The target is the lipoyl-binding domain of the glycine cleavage system H protein from Bacteroides thetaiotaomicron. The site is built mostly from β-strands and their neighbouring loops, and offers both backbone for hydrogen bonding and a spread of aromatic and aliphatic side chains.

Target sequence: IAYVGITDYAQEQLGDIVFVDIPTVGETLEAGETFGTIEVVKTISDLFLPLAGEILEQNEALEENPELVNKDPYGEGWLIKMK

The starting design, a 94-residue minibinder: GNYYDEGRGVVSNQYIIFEDEDELDVSDNDVEEFLERDKRIRLLISIRLEEVRGRTVIPFDMKDSGLSPAERRNIMVESVTKFVDFIKEKARNR

Co-folded model of the target and the binder:
């Protein structure tokens, strides 16, 4: 069981997160596949899966508080839980 | 799209938190040993151990590499996969 998110460096490069979309919850994907997207003010970036596995959950807190990715990327700002 | 250029259109830096492994200890020495085994990853990826709310966080940050977004993705995937295999092997310790 592992949590995946973007690093402090990545959130700083992207800027303010507006929306996180994880349409793949419940699916099993291969490493390197796109599992979702992260939307910032100027653009949308793909999120790639670093390890093959099943997407168990998305972080529901990000639906109302996407800024948690910027404020607490390693804590409350996690994106998915996978196995 | 054209927004994938130069690291702005693709998230290439991600981390992994292993939720609960009392038996899988990852230390700074383990990270250094791994990086010594794979010199290419040492040059391209920064791996550090951080502790957040009692969990070990393993950020995989891409160093300034000049690589395309696709190459960054492939290297990051390779790095994470190899690191996970390495720490699992160390946990067995036989």
């Amino acid at each position: 069981i592992a949590y995946v998110g973007i690093t402090d460096y990545a959130q700083e490069q992207l800027g303010d997160i507006v929306f996180v979309d994880i349409p793949t919850v419940g699916e099993t994907l291969e490493a390197g596949e796109t599992f979702g997207t992260i939307e910032v003010v100027k653009t949308i970036s793909d999120l790639f899966l670093p390890l093959a596995g099943e997407i168990l959950e998305q972080n529901e807190a990000l639906e109302e508080n996407p800024e948690l990715v910027n404020k607490d990327p390693y804590g409350e700002g996690w994106l998915i839980k996978m196995k | 799209g054209n927004y994938y250029d130069e690291g702005r259109g693709v998230v290439s830096n991600q981390y992994i938190i292993f939720e609960d492994e009392d038996e899988l200890d990852v230390s700074d020495n383990d990270v250094e040993e791994f990086l010594e085994r794979d010199k290419r990853i040492r040059l391209l990826i920064s791996i550090r151990l951080e502790e957040v709310r009692g969990r070990t966080v393993i950020p995989f940050d891409m160093k300034d590499s000049g690589l395309s977004p696709a190459e960054r993705r492939n290297i990051m995937v390779e790095s994470v996969t190899k690191f996970v295999d390495f720490i699992k092997e160390k946990a067995r310790n036989r």

All structures here are predictions, and the effects on binding are computed from them rather than measured.

At the outset, the binder's first strand pairs with the target backbone at Ile1, Tyr3 and Gly5. Its third helix lies over target Phe48, Pro50 and Leu51, while its second and third strands meet target Tyr74. Each round mutates the working design, meaning the best one so far.

## Round 1: Positions 17, 50, 55 and 81

Mutating binder Ile17 to Tyr, Glu50 to Leu, Arg55 to Ser and Thr81 to Ile makes predicted binding far weaker. Ile17 pairs through its backbone with target Tyr3, while the other three only graze the target. The variant has no reliable placement, so the loss cannot be traced to a particular contact or mutation. All four are dropped.

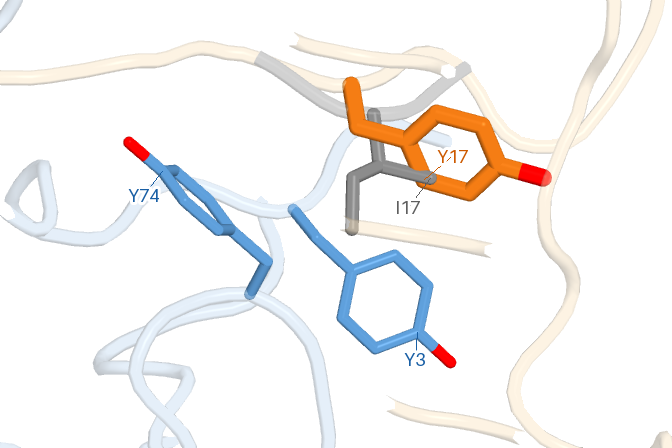
Ile17 to Tyr with target Tyr3 and Tyr74, showing the old side chain in gray, the new one in orange and target residues in blue. Each close-up shows one of several predicted models, with close polar atoms joined by dashes; the text counts only contacts that most of the models share.

## Round 2: Position 8

Set against the working design, the Arg8 to Lys variant ranks far lower for predicted binding. Arg8 sits in a binder loop and only brushes target Ser45. Lysine keeps the positive charge, yet the binding mode becomes uncertain. So slight a contact does not explain the loss, and Arg8 stays.

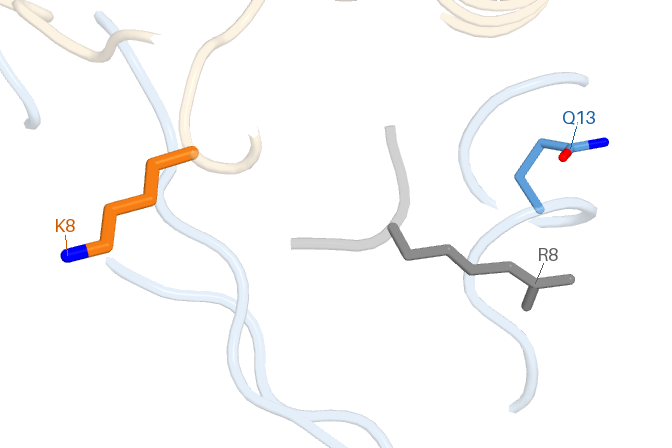
Arg8 to Lys, laid onto the earlier design's pose, with target Gln13.

## Round 3: Positions 8, 19 and 77

For Arg8 to Ser, Glu19 to Phe and Val77 to Leu together, the predicted outcome is essentially no change in affinity. Ser8 makes no lasting contact. Phe19 rests against target Ala2, whereas Glu19 pairs with the backbone of target Ile1 and touches Tyr3. In the third helix, Leu77 meets target Gly32 and Pro50 in place of Ala31 and Phe48.

The whole binder shifts, losing Asn13's packing against target Thr7 and Tyr9 and Gln14's hydrogen bond to target Phe48. This looks like an exchange of one fit for a comparable one, and it is not carried forward.

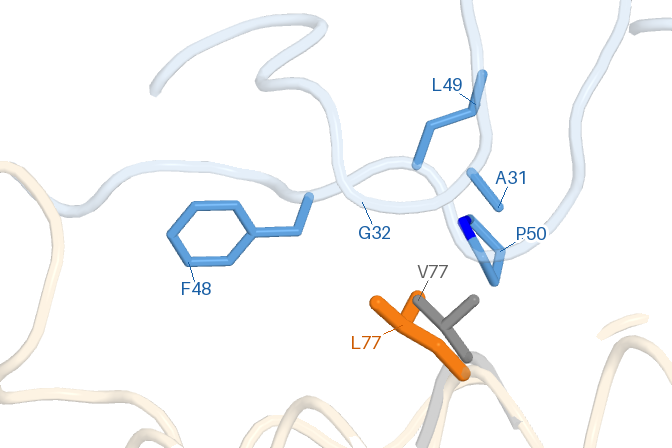
Val77 to Leu with target Ala31, Gly32, Phe48, Leu49 and Pro50.

## Round 4: Position 73

Arg73 to Ile is predicted to weaken binding greatly. From the binder's third helix, Arg73 lies against target Gly32 and Phe48. A short, branched isoleucine may lack the reach to cover them, though the variant gives no trustworthy complex in which to check. The arginine is retained.

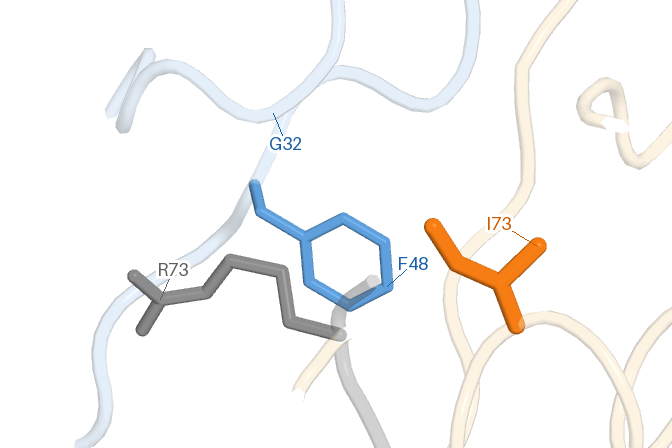
Arg73 to Ile, superposed on the earlier design's pose, with target Gly32 and Phe48.

## Round 5: Position 55

Arg55 to Tyr, in the binder's third strand, strongly disfavors modelled binding. The arginine only skims target Tyr3 and Gly75, but with tyrosine the binder can no longer be placed with confidence. The contacts offer no clear reason, and the starting design remains the working design.

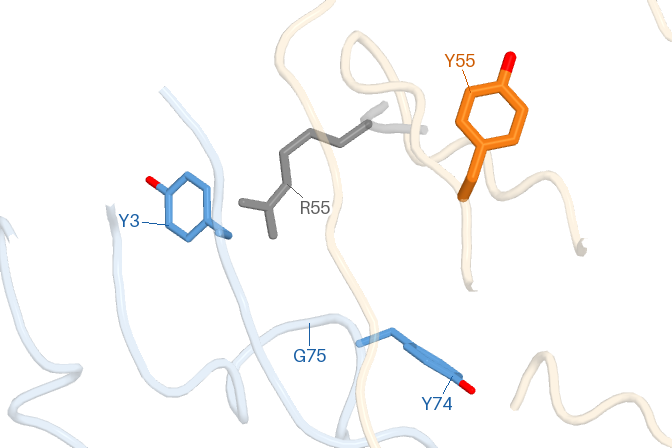
Arg55 to Tyr, overlaid on the earlier design's pose, with target Tyr3, Tyr74 and Gly75.

## Round 6: Position 80

Val80 to Thr renders the design a far stronger binder in prediction. Val80, in the third helix, sits against target Pro50 and Leu51. Threonine has nearly the same shape, with a hydroxyl replacing one methyl, so it can stay against Pro50 while hydrogen bonding to that residue's backbone.

Further away, binder Gly9 gains backbone hydrogen bonds with target Ile44 and Asp46, and binder Val10 settles onto target Phe48, although Asn13 loses touch with target Tyr9. The new hydroxyl plausibly anchors the helix in a position that also lets this loop engage. The Thr80 variant becomes the working design.

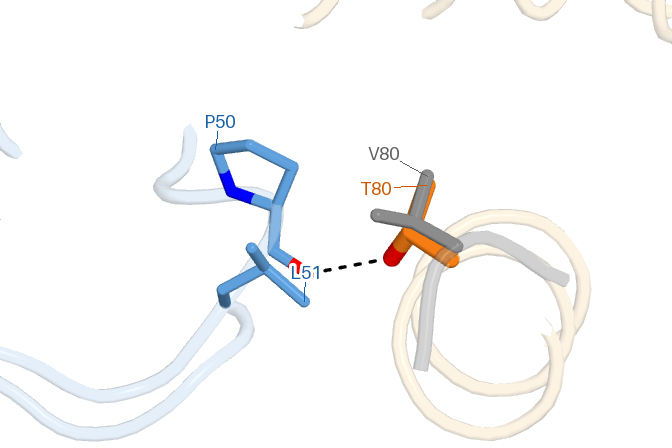
Val80 to Thr with target Pro50 and Leu51.

## Round 7: Position 60

Compared with the new working design, Phe60 to Leu ranks far lower for computed binding. Phe60, in the third strand, makes only glancing contact with target Thr7, and leucine keeps no steady contact. Binder Ile16 and Thr80 gain some packing, but the hydrogen bonds from Thr80 to target Pro50 and from Gly9 to target Ile44 disappear. The cost therefore seems indirect, arising from how the binder is seated. Phe60 stays.

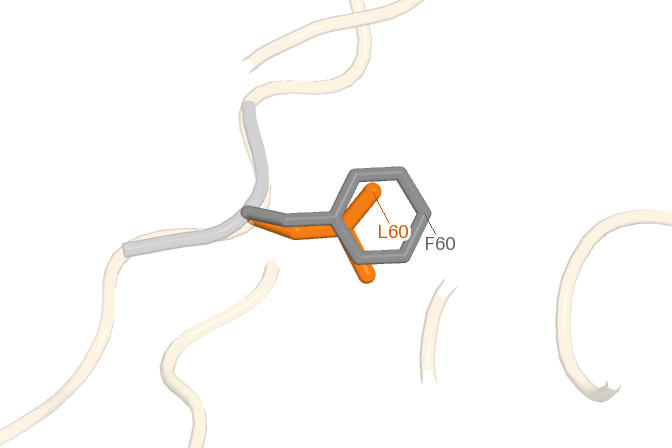
Phe60 to Leu, with no target residue close enough to be drawn.

## Round 8: Position 18

For Phe18 to Trp, the prediction is a large loss of affinity. Either ring on the binder's first strand lies against target Ala2. Elsewhere, binder Val11 parts from target Leu14, and Thr80 again trades its hydrogen bond to target Pro50 for packing against Leu51. The bulkier indole may nudge the binder out of position, and it is not kept.

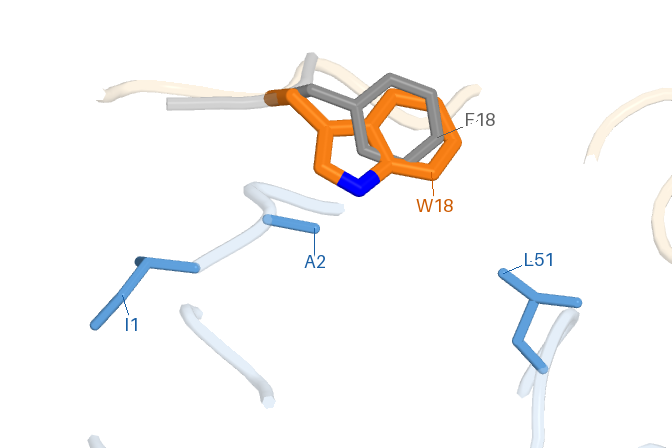
Phe18 to Trp with target Ile1, Ala2 and Leu51.

## Round 9: Positions 19, 48 and 57

Together, Glu19 to Arg, Arg48 to Met and Val57 to Leu are predicted to weaken binding sharply. In the working design, Glu19 pairs with the backbone of target Ile1 and hydrogen bonds to Tyr3, Val57 leans on target Tyr74, and binder Arg48 has no stable contact. Charge reversal at 19 or extra bulk at 57 could be responsible, but the variant's placement is unreliable and the mutations are not separated. None is adopted.

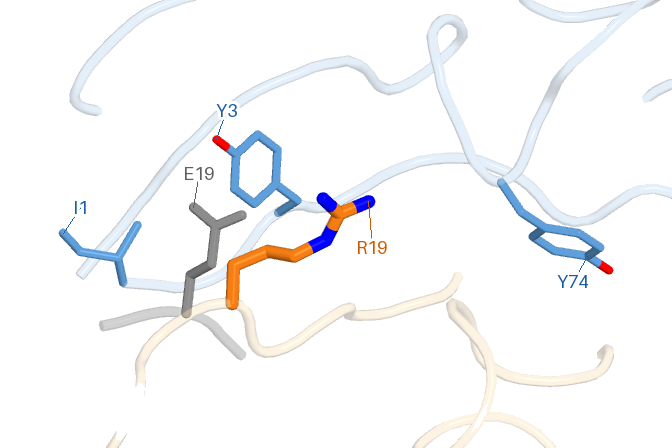
Glu19 to Arg with target Ile1, Tyr3 and Tyr74.

## Round 10: Position 16

Ile16 to Tyr, within the binder's pairing strand, heavily disfavors predicted binding. Ile16 makes an aliphatic contact with target Leu51. A long ring with a polar tip may not fit there, although no dependable complex emerges to confirm this. The working design keeps its isoleucine.

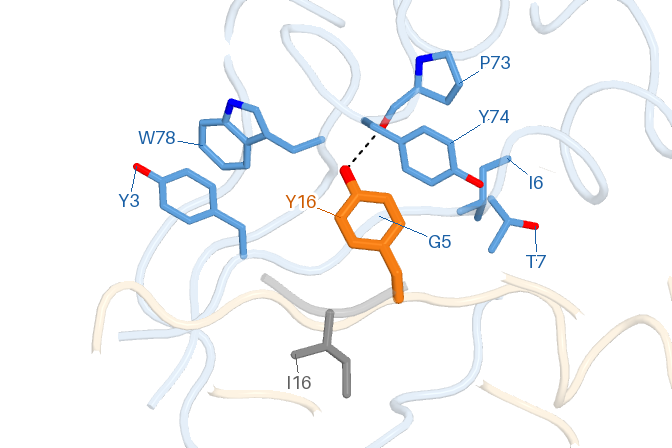
Ile16 to Tyr with target residues including Tyr3, Ile6, Pro73, Tyr74 and Trp78.

## Round 11: Positions 9, 10, 14 and 59

Gly9 to Asn, Val10 to Leu, Gln14 to Phe and Pro59 to Ile jointly make predicted binding stronger. In the binder loop, Asn9 keeps a backbone hydrogen bond to target Asp46 and adds packing against Ser45, while Leu10 reaches target Asp46 as well as Phe48.

On the first strand, Phe14 gives up glutamine's hydrogen bond to the backbone of target Phe48 but nestles among Ile6, Leu47, Phe48 and Pro50. On the third, Ile59 sits against target Thr7 and Tyr74, which proline hardly reaches. Fuller coverage of nonpolar surface is a likely explanation, though no single mutation can take the credit. All four enter the working design.

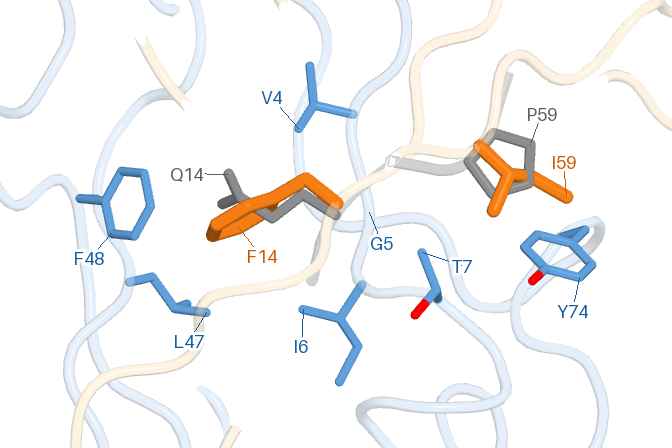
Gln14 to Phe and Pro59 to Ile with target residues including Ile6, Thr7, Leu47, Phe48 and Tyr74.

## Round 12: Position 57

Against this working design, the Val57 to Arg variant ranks far lower for modelled binding. The arginine still touches target Tyr74 and even adds a hydrogen bond to its backbone. However, binder Val52 loses that tyrosine, Tyr15 loses target Val4, and Arg53 loses its salt bridge to target Asp72. A long, charged side chain apparently disturbs its neighbours more than the new bond repays. Val57 stays.

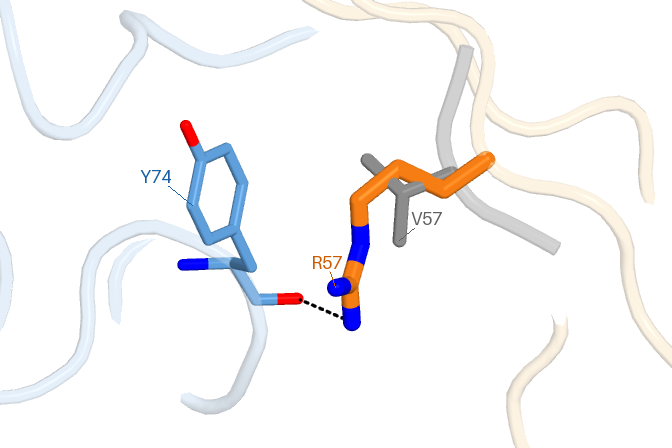
Val57 to Arg with target Tyr74.

## Round 13: Position 60 again

For Phe60 to Leu on the current background, the predicted outcome is about the same affinity. Both side chains just graze target Thr7. As in round 7, Thr80 loses its hydrogen bond to target Pro50 and picks up Leu51, but now without an evident penalty. Perhaps the packing added in round 11 makes the interface less dependent on that bond. The mutation is not taken up.

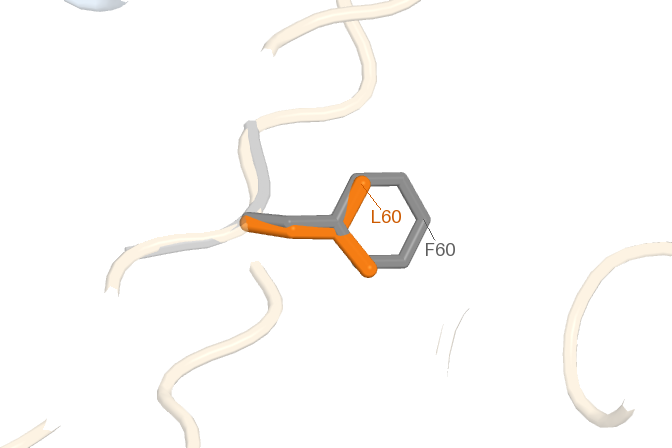
Phe60 to Leu, with no target residue near enough to appear.

## Round 14: Positions 18, 64 and 88

Phe18 to Leu, Asp64 to Ser and Lys88 to Arg are together predicted to strengthen binding. Leu18 only brushes target Ile1 and Ala2, a lighter contact than the phenylalanine makes with Ala2. Binder positions 64, in a loop, and 88, in the third helix, have no persistent target contact before or after. The contacts do not explain the gain. A preference for less bulk at 18 would agree with round 8, but leucine is not tested alone. All three are carried forward.

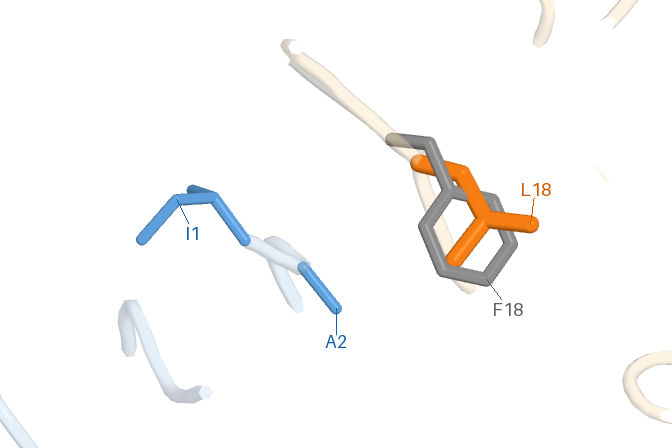
Phe18 to Leu with target Ile1 and Ala2.

## Round 15: Position 84

Val84 to Ile, in the binder's third helix, has a roughly neutral influence on predicted binding. Both residues rest on target Leu51, and the extra carbon seems to be accommodated without finding a new partner. The valine remains.

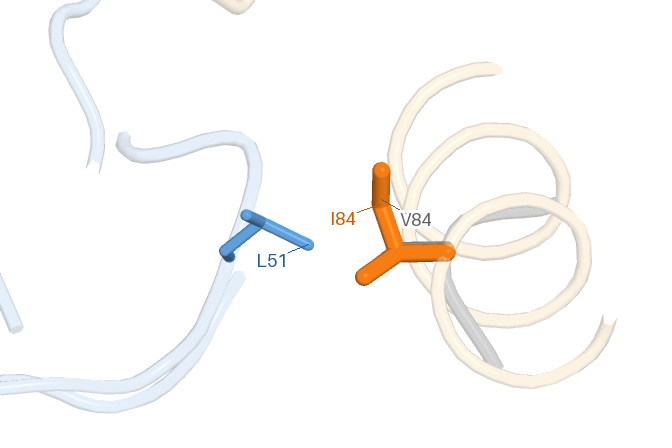
Val84 to Ile with target Leu51.

## Round 16: Positions 10, 13, 50 and 60

Leu10 to Lys, Asn13 to Tyr, Glu50 to Phe and Phe60 to Thr leave the binder with far weaker expected binding. Lys10 forms a salt bridge with target Asp46 but gives up leucine's packing against Phe48. Tyr13 keeps the backbone bond to target Thr7 and adds contact with Tyr9, Phe50 meets target Tyr74, and Thr60 makes no steady contact.

Meanwhile, binder Phe14 exchanges target Pro50 for Phe35, and binder Asp61 loses both its hydrogen bond and its packing with target Thr7. These losses may outweigh the new contacts, though the blame cannot be divided. The set is discarded.

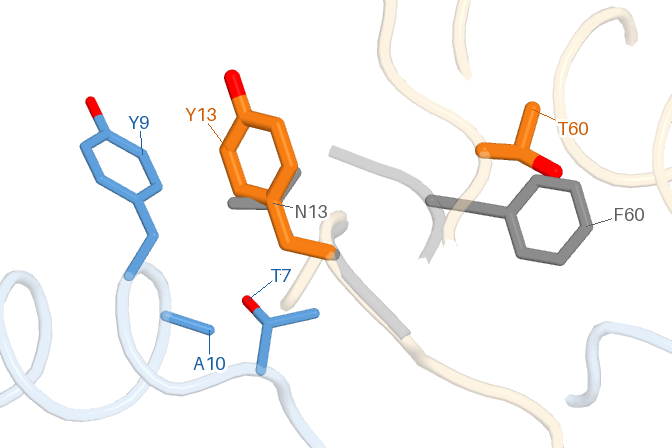
Asn13 to Tyr and Phe60 to Thr with target Thr7, Tyr9 and Ala10.

## What this target wants

The best design is the one from round 14, with far better predicted binding than the start. It carries Val80 to Thr, Gly9 to Asn, Val10 to Leu, Gln14 to Phe, Pro59 to Ile, Phe18 to Leu, Asp64 to Ser and Lys88 to Arg.

Final sequence: GNYYDEGRNLVSNFYIILEDEDELDVSDNDVEEFLERDKRIRLLISIRLEEVRGRTVIIFDMKSSGLSPAERRNIMVESTTKFVDFIREKARNR

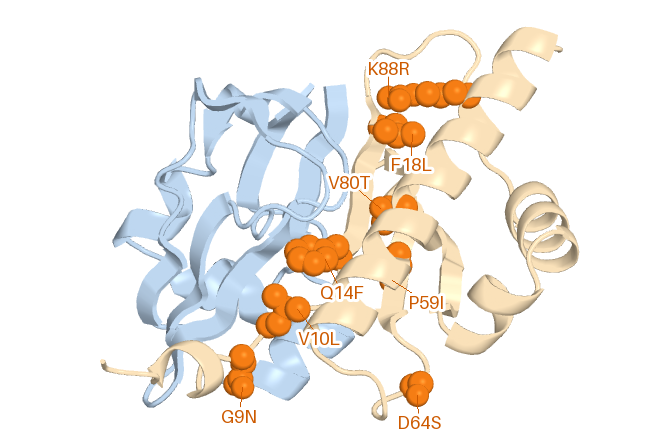
The final complex, with the target in pale blue, the binder in pale orange and side chains that differ from the start as orange spheres.

The predictions favor a binder that pairs with two stretches of target backbone. Binder residues 13, 15, 17 and 19 run along target Thr7, Gly5, Tyr3 and Ile1, while loop residues 9 and 11 take up target Ile44 and Asp46.

Over the target's nonpolar stretch from Leu47 to Leu51, they favor hydrophobic side chains: an aromatic at binder position 14 and aliphatic residues at 10, 11, 16, 76, 77 and 84, with the long Arg73 alongside. The clearest single gain is threonine at 80, small enough to fit against target Pro50 and able to hydrogen bond to its backbone. Around target Tyr74, the favored arrangement is binder Tyr15 with compact, branched residues at 52, 57 and 59, and a salt bridge from Arg53 to target Asp72.

The predictions argue against tyrosine at binder positions 16 or 55, tryptophan at 18, arginine at 57, isoleucine at 73 and lysine at 8, while the cost of leucine at 60 depends on the background. Added contacts often fail to compensate for those lost elsewhere, so each mutation is best judged across the whole interface.